A helical glutamate stands out at this site on the NIF system FeS cluster assembly NifU N-terminal domain-containing protein from Campylobacterota: the starting antibody Fv meets it with a salt bridge, a hydrogen bond and aromatic packing. All structures and outcomes here are computed predictions, not measurements, and real binding may differ.

Target: MSDLTKEQEQKIKEHYDNPKNNKALENYNARGVGRNPDNWGQVDMYLLIDENEIVQDLGYEYKGCPTISFSASVFTEELKGVPLKDALTTTQAELDELNAQTNCDDCIKMILVAFIAANENYIQRAQGTNKEDYTFQMIELSIPYSPQACG

Starting Fv: VH: DVQLVESGGGLVQPGGSRKLSCAASGFTFSDSSMHWVRQAPEMGLEWVAYINNDGNKRYYGDTVKGRFTISRDNPKNTLFLQMTSLRSEDTAMYYCAREPHDEEEPPGVIDYWGQGTSVTVSS VL: NIMLTQSPSSLAVSAGERVTMSCKSTQSSPFSLIKDFYRAWYQQKPGQSPKLLIYWGAFRASGVPDRFTGSGSGTDFTLTINSVQPEDLAVYYCHQSYSGYTFGGGTKLEIK

Co-folded model of the target and the binder:
């Protein structure tokens, strides 16, 4: 019990004091943005997805939410080395859970939506389907508002 | 020193209305999110409502949604809870509570509670 | 909705004894460390307002003695008091704010 408590406290402290991956990746091949239109909060998510469709590296930048650095640090560290399809399934399930609740932290939703947007950007880049008038190298999604969930 | 002082409680008949106030001092009120939490006699704590620092996000517990409205007046350092269509199960001590916004304080938790104001809904 | 179930509902111990109380959540992995960030314990002494005891699952709030320890992850959390003191007589509530705002039903600690 006490040994597990020390380990948990240290992990939380590490992410809180020294957030990981708070940067724009230089060699990304997917980028997504999650926005909160109500308060201009924003998360940029940068992914490097390898040829086996594994999330090899992640980076994020943000503004608006004071708690986002801790959560984004944990999120991006836990998804490193995870197959993209599994990361998406997990991220979508968590977003669905938060959207079903009446009172949710919008900062977490912006992280999840930014990752989903980055995956969509990856698909577009891989397919080349956006060759026409596309001028953006990323996809932006707003967090959904629900009267029965968080706004 | 942080202070939260609730007022406006009292005896109300079923179906009635009541507006609670909470006067805040000792911190920058407009930087904090605020909560109302209630406790029925000899019962546990029940979260009632949340409002963020500038008031543009407001959330309610399922048992009060549609009947209660949380609001704030940041220039006057005051939090409010407007209660309508009161029922006997709304009888409780109502606490004003702060969720801090300071990098040295833990965000996401309630770190200070007022002394409460009592509301009794009785016929 | 996340529900928090506390056990036992009450207990009585002698001063100096070790006490452990449990809180179980209906919410499961993933990202359990993020969810731990939104977990807290509150102490309510008789006739008083609640007071923050443990935040982020394991961190003691300012002025809280180190005999109080929060632990656990995922769905199972515990609050431990290593050597109970007479002033620890209170009801203890677990809380989560990751998805909604939910208190457990409380554990009442009495000192024999």
């Amino acid at each position: 019990m006490s040994d597990l408590t020390k380990e948990q406290e240290q992990k939380i402290k590490e992410h809180y004091d020294n957030p990981k991956n708070n940067k724009a990746l230089e060699n990304y091949n997917a980028r997504g943005v999650g926005r909160n239109p109500d308060n201009w909060g924003q998360v940029d998510m940068y992914l490097l997805i390898d040829e086996n469709e594994i999330v090899q590296d992640l980076g994020y930048e943000y503004k608006g939410c004071p708690t986002i650095s801790f959560s984004a640090s944990v999120f991006t560290e836990e998804l490193k080395g995870v197959p993209l399809k599994d990361a998406l399934t997990t991220t979508q399930a968590e977003l669905d859970e938060l959207n079903a609740q009446t009172n949710c932290d919008d900062c977490i939703k912006m992280i999840l939506v930014a990752f989903i947007a980055a995956n969509e950007n990856y698909i577009q880049r891989a397919q080349g389907t956006n060759k026409e008038d596309y001028t953006f190298q990323m996809i932006e999604l707003s967090i959904p508002y629900s009267p029965q969930a968080c706004g | 020193d942080v202070q939260l002082v609730e007022s406006g409680g009292g005896l109300v008949q079923p179906g009635g209305s009541r507006k609670l106030s909470c006067a805040a001092s000792g911190f920058t009120f407009s930087d904090s999110s605020m909560h109302w939490v209630r406790q029925a006699p000899e019962m546990g704590l029940e979260w009632v409502a949340y409002i963020n620092n500038d008031g543009n996000k407001r959330y309610y517990g399922d048992t009060v949604k549609g009947r209660f409205t949380i609001s704030r007046d940041n220039p006057k350092n005051t939090l409010f809870l407007q209660m309508t269509s009161l029922r006997s199960e709304d009888t409780a001590m109502y606490y004003c509570a702060r969720e801090p916004h300071d990098e040295e304080e833990p965000p996401g938790v309630i770190d200070y509670w007022g002394q409460g104001t009592s509301v009794t809904v009785s016929s | 909705n996340i529900m928090l179930t506390q056990s036992p509902s009450s207990l009585a111990v002698s001063a100096g004894e070790r006490v452990t109380m449990s809180c179980k959540s209906t919410q499961s992995s993933p990202f359990s460390l993020i969810k731990d960030f939104y977990r807290a314990w509150y102490q309510q002494k008789p006739g008083q307002s609640p007071k923050l005891l443990i935040y982020w699952g394991a961190f003691r709030a300012s002025g809280v003695p180190d005999r109080f320890t929060g632990s656990g992850s995922g769905t199972d959390f515990t609050l431990t008091i290593n050597s109970v003191q007479p002033e620890d007589l209170a009801v203890y509530y677990c809380h989560q704010s990751y998805s909604g705002y939910t208190f457990g039903g409380g554990t009442k600690l009495e000192i024999k």

Numbering is sequential along each chain. Binder residues are marked VH or VL; unmarked residues belong to the target.

## Mutant 1

VL L33Y replaces a leucine touching K11, I12 and V74, and VL F59M a ring against E9, I12 and K13. Together they are predicted to strongly disfavor binding relative to the starting design, which remains the incumbent. The tyrosine hydrogen-bonds to K11 and reaches E78 but leaves I12, while the methionine loses E9. The lost packing may outweigh the new bond.

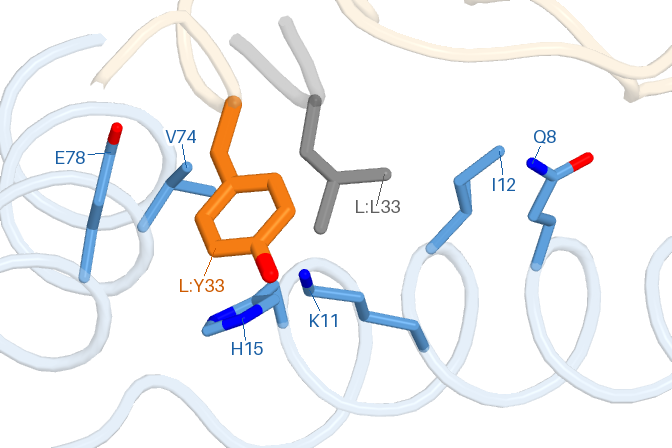
VL L33Y near K11, I12, V74 and E78, with the old side chain gray, the new one orange and target residues blue. The close-ups each come from a single predicted structure, whose polar contacts are dashed; the text counts only contacts that most of the models share.

## Mutant 2

VH E105S changes a residue without stable target contact, and VL A58V enlarges an alanine touching E9. This variant is predicted to bind more strongly and becomes the incumbent. The valine spans T5, Q8 and E9, while the serine stays unengaged. Fuller coverage of the helix may help, as may removing negative charge near an acidic target.

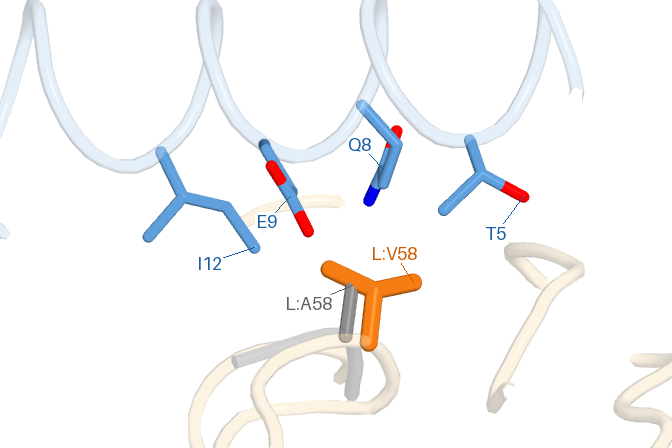
VL A58V with T5, Q8, E9 and I12.

## Mutant 3

VL Y38G and VL Y101E replace tyrosines that respectively hydrogen-bond to D105 and rest against N103. The variant is a far weaker predicted binder than the incumbent. Neither new residue holds a contact and the binding pose changes, suggesting that one or both rings help orient the Fv.

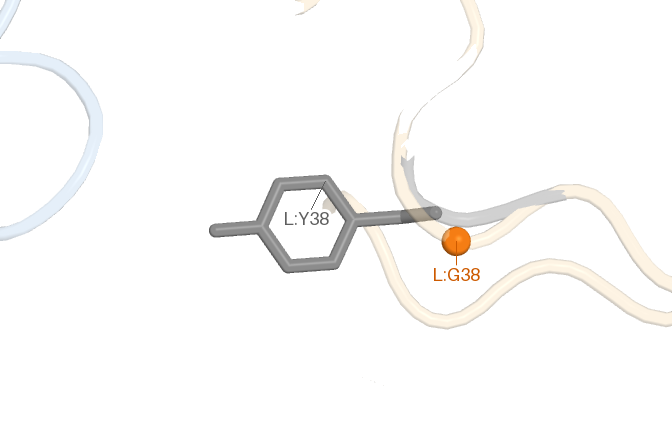
VL Y38G, with the old binder overlaid on the new pose.

## Mutant 4

VH Y59W enlarges a ring touching N103, and VL Y38E replaces the partner of D105. The pair heavily disfavors modelled binding. In an altered pose, the tryptophan lies against G64, C65 and P66, and the glutamate has no lasting partner. Both pose changes so far involve losing VL Y38, although neither isolates it.

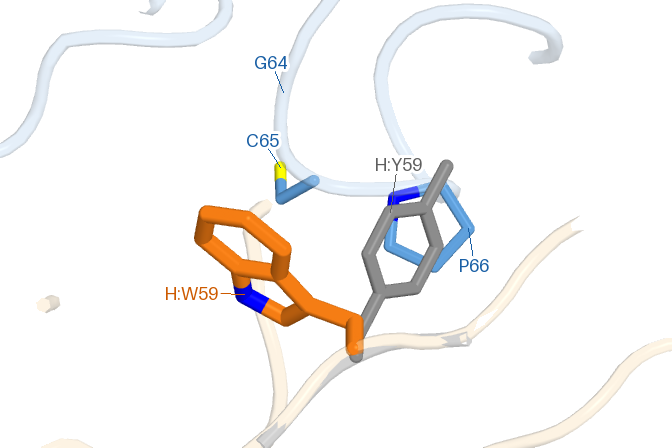
VH Y59W with G64, C65 and P66, the old binder overlaid on the new pose.

## Mutant 5

VH Y59M alters the N103 contact, VL S32N a serine grazing E78, and VL F59W the ring against E9, I12 and K13. The variant is expected to bind less strongly than the incumbent. The methionine touches T102 and N103, and the asparagine remains peripheral. The tryptophan loses E9, as VL M59 does, which may contribute.

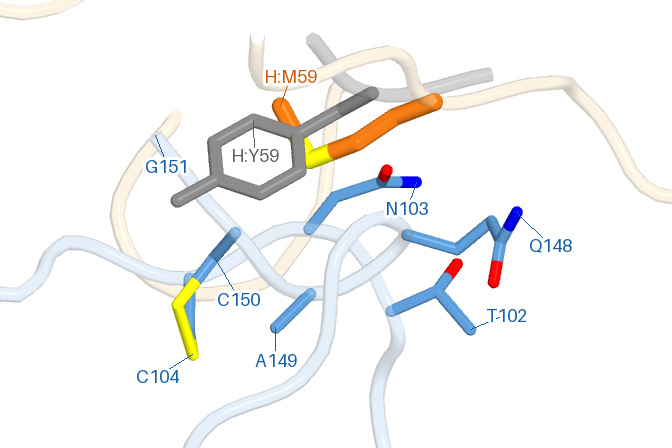
VH Y59M near T102, N103, C104 and C150.

## Mutant 6

VH K57T removes a lysine that touches D38 and forms a salt bridge with D106; VH E99L changes an unengaged residue. Predicted binding is about the same, and the incumbent stays. Neither replacement engages the target, but VL S28 gains hydrogen bonds to E94 and E97. The salt bridge appears dispensable, or its loss is compensated.

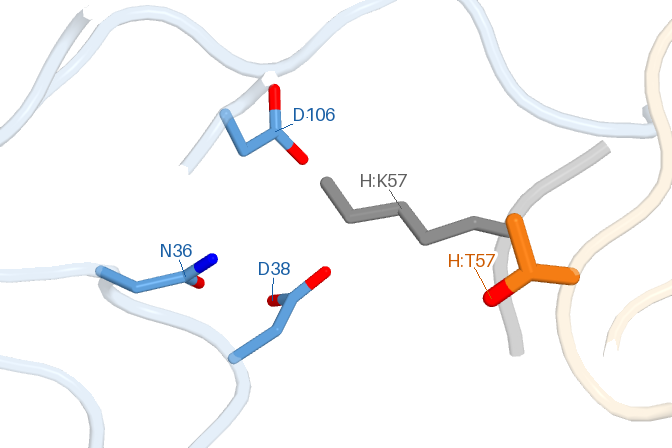
VH K57T with N36, D38 and D106.

## Mutant 7

VL P30H replaces a proline against T90, and VL Y38I the tyrosine bonded to D105. These mutations are predicted to disfavor binding. The histidine keeps T90, but the isoleucine makes no stable contact, suggesting that hydrophobicity alone cannot stand in for this tyrosine.

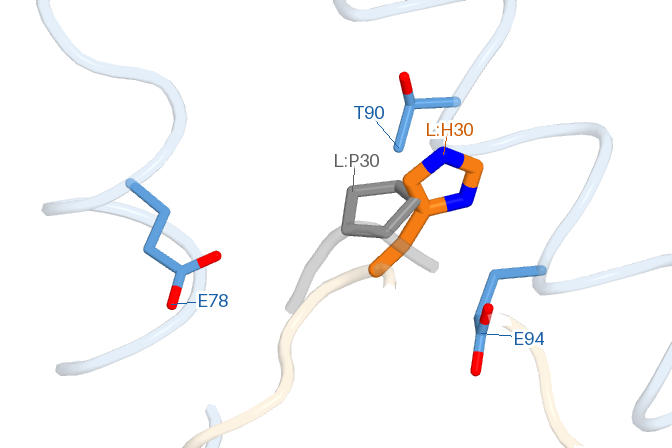
VL P30H with E78, T90 and E94.

## Mutant 8

VL D36L replaces an aspartate hydrogen-bonded to Q8, and VL S99L a serine skimming E97, L98, Q101 and N103. The variant binds more strongly in the model and becomes the incumbent. VL L36 lies against Q8 and I12, and VL L99 against L98 and Q101, so added nonpolar packing is a plausible cause. VL S28 gains bonds to E94 and E97, while VL Y38 loses its bond to D105, which therefore seems inessential.

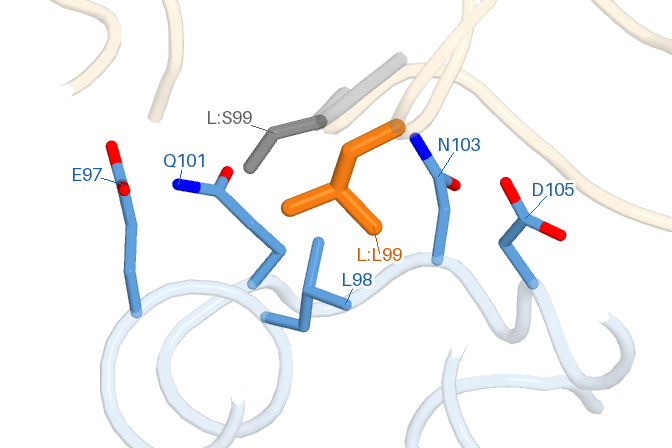
VL S99L with E97, L98, Q101 and N103.

## Mutant 9

VH R58K changes an arginine brushing C150, and VH H101E a histidine without a regular partner. The variant is essentially no different in predicted binding and is not kept. Neither new residue engages the target, consistent with peripheral roles.

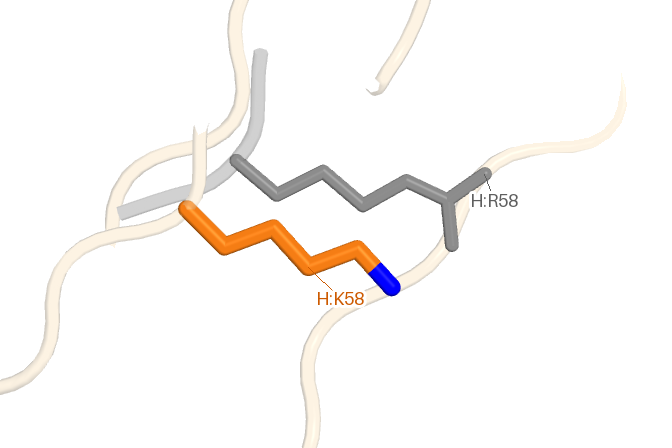
Close-up of VH R58K.

## Mutant 10

VL I34L reshapes a side chain against S71 and V74, and VL F37I removes a ring touching I12, Y16 and F70. The pair strongly disfavors computed binding. The leucine keeps both partners and adds a backbone hydrogen bond to E78, but the isoleucine misses Y16, and VL S28 loses its bonds. Lost aromatic packing and a shifted CDR-L1 may be responsible.

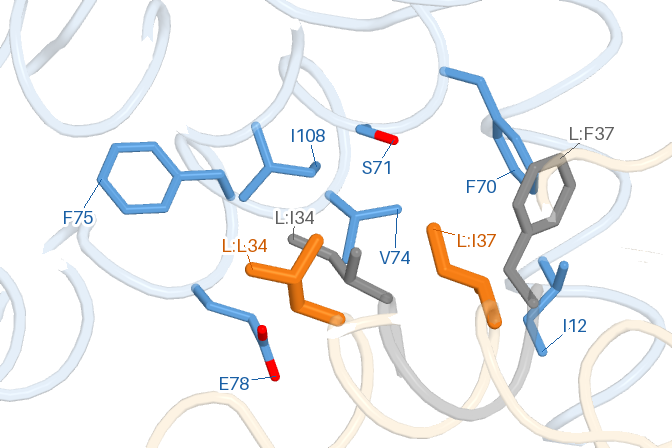
VL I34L and VL F37I with I12, F70, S71, V74 and E78.

## Mutant 11

VH Y59I changes a ring now touching C104 and C150, and VH E103F a residue contacting P66 and, through a backbone bond, Y16. VL F31V shrinks a side chain among F75, L79, T90 and E94. The variant is a far weaker predicted binder. The isoleucine moves to N103, the new phenylalanine preserves the existing contacts, and the valine disengages. Vacating the patch around F75 is the likeliest cost.

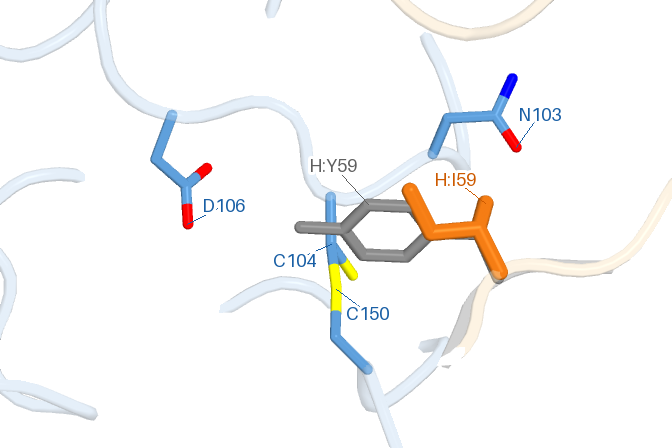
VH Y59I with N103, C104, D106 and C150.

## Mutant 12

VL I34V trims the residue against S71 and V74. VL Y98R replaces a tyrosine that hydrogen-bonds to E94 and covers L98 and I108. The variant is expected to bind much less strongly. The valine loses S71, and the arginine forms a salt bridge with E94 but abandons both hydrophobic partners. Charge pairing apparently cannot repay the lost packing.

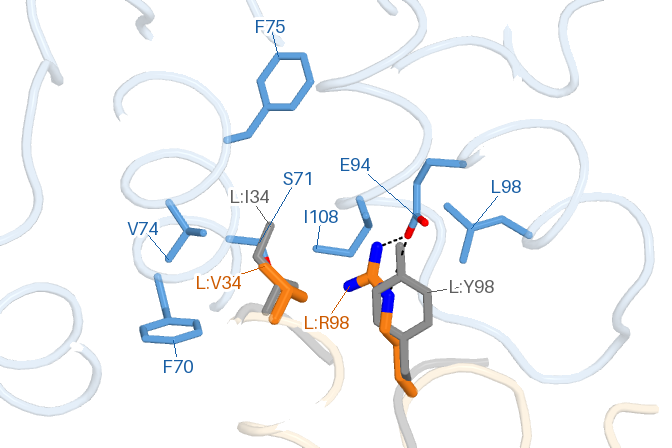
VL Y98R and VL I34V with S71, V74, E94, L98 and I108.

## Mutant 13

VL L33S changes the leucine on K11, I12 and V74, VL L36M the leucine on Q8 and I12, and VL Y98K the tyrosine at E94, L98 and I108. The combination greatly disfavors predicted binding. The model cannot place the Fv reliably, so contacts offer no explanation.

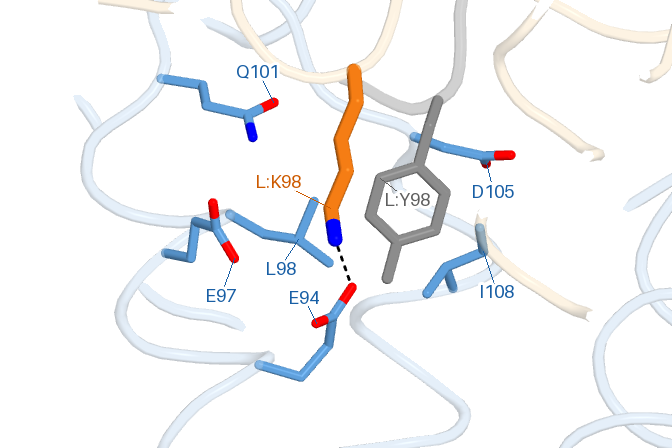
VL Y98K with E94, L98 and I108.

## Mutant 14

VL F37M replaces the ring on I12, Y16 and F70, and VL Y98E the ring at E94, L98 and I108. Modelled binding falls far below that of the incumbent. The methionine keeps F70 but trades I12 and Y16 for S71 and V74, while the glutamate sits close to E94. Charge repulsion probably compounds the loss of the rings.

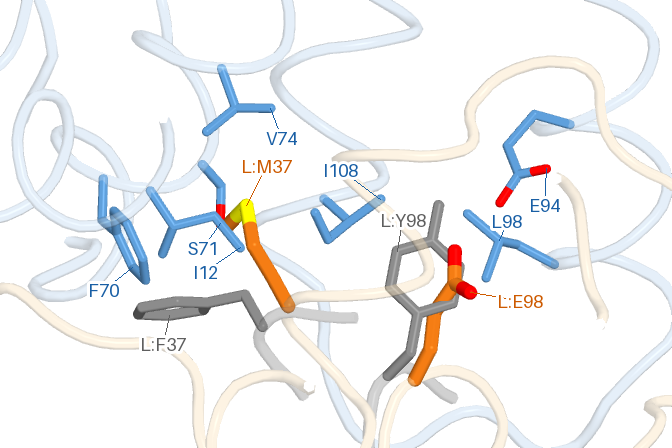
VL F37M and VL Y98E with I12, F70, V74, E94 and L98.

## Mutant 15

VH S105K changes a serine grazing Y16 and T67, VL I34F the residue on S71 and V74, and VL F59A the ring on E9, I12 and K13. The variant is a much weaker predicted binder. The lysine gains a backbone bond to Y16 and the phenylalanine adds I108, but the alanine retains only E9. Lost helix coverage or crowding at VL 34 could outweigh those gains.

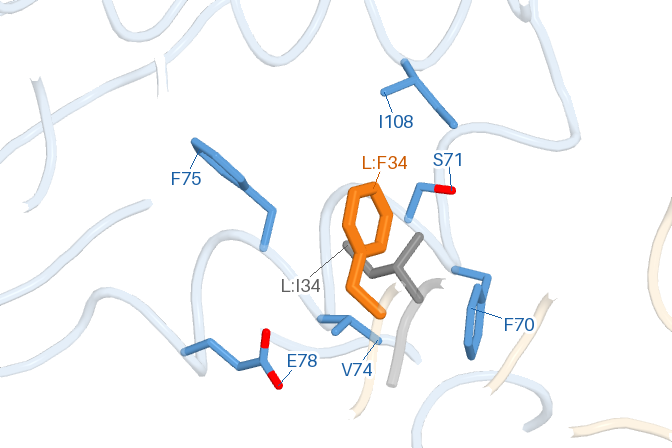
VL I34F with S71, V74, F75 and I108.

## Mutant 16

VL Y98F removes the hydroxyl bonded to E94, and VL L99M changes the leucine on L98 and Q101. Their predicted influence is about neutral, and the incumbent stays. The phenylalanine still covers L98 and I108, and the methionine adds E97. At VL 98, the ring seems to matter more than the hydrogen bond.

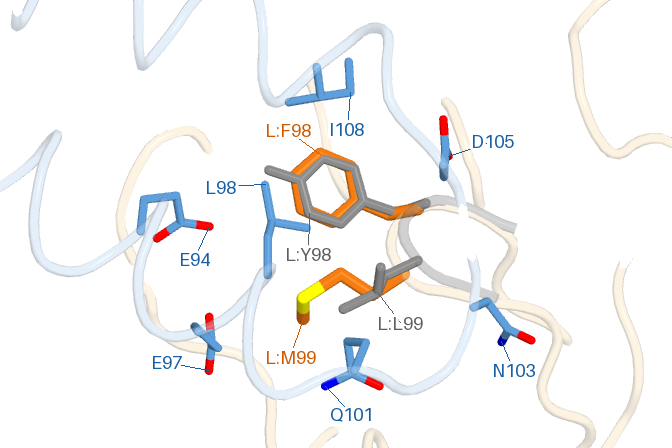
VL L99M and VL Y98F with E94, E97, L98, Q101 and I108.

## Mutant 17

VH H101E changes the unengaged histidine, VH P107L replaces a proline against T67, and VL L99S restores serine where leucine touches L98 and Q101. The variant is predicted to bind more strongly and becomes the incumbent. VH L107 meets Y16 and P66 and makes a backbone bond to Y16, VL S99 hydrogen-bonds to Q101 and N103, and VH E101 only grazes P66. The new packing or the new bonds could explain the gain; leucine at VL 99 appears unnecessary.

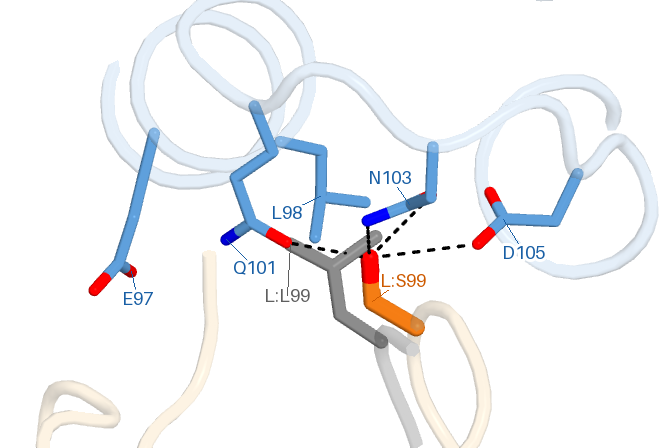
VL L99S with L98, Q101 and N103.

## The resulting design

Mutant 17 is the best design overall, with predicted binding far better than at the start and a confidently modelled interface. It carries VH H101E, VH E105S, VH P107L, VL D36L and VL A58V.

Final Fv: VH: DVQLVESGGGLVQPGGSRKLSCAASGFTFSDSSMHWVRQAPEMGLEWVAYINNDGNKRYYGDTVKGRFTISRDNPKNTLFLQMTSLRSEDTAMYYCAREPEDEESPLGVIDYWGQGTSVTVSS VL: NIMLTQSPSSLAVSAGERVTMSCKSTQSSPFSLIKLFYRAWYQQKPGQSPKLLIYWGVFRASGVPDRFTGSGSGTDFTLTINSVQPEDLAVYYCHQSYSGYTFGGGTKLEIK

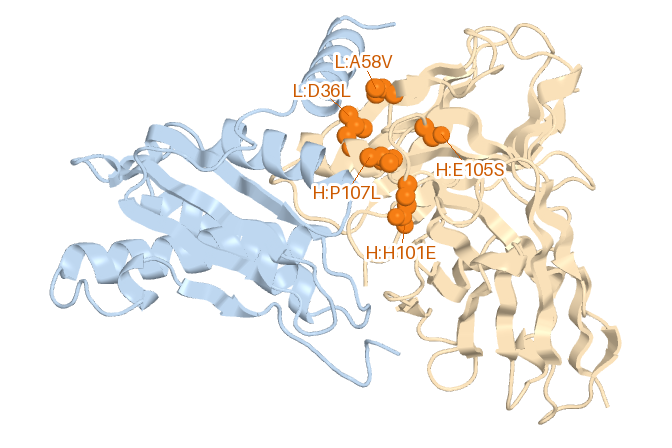
The final complex, with the target pale blue, the binder pale orange and side chains that differ from the start as orange spheres.

The predictions favor closely fitted nonpolar packing along the target's helices, supplied mostly by VL. Because every mutant combines mutations, individual preferences are inferences. Aromatic rings suit VL 31 against F75 and T90, VL 37 against I12, Y16 and F70, and VL 98 against L98 and I108, where tyrosine or phenylalanine serves. Tyrosine is favored at VL 38, which ends up hydrogen-bonded to T67 and S71, and at VH 59.

Along the helix from T5 to Y16, the model favors leucine at VL 33, VL 36 and VH 107, valine at VL 58 and phenylalanine at VL 59. Isoleucine suits VL 34 beside V74. VL 99 accepts serine, leucine or methionine, and the salt bridge from VH K57 appears optional.

The predictions argue against removing the interface rings, reshaping VL 33, VL 34 or VL 59, and placing either charge at VL 98. An added hydrogen bond or salt bridge generally does not rescue a design that gives up this central packing.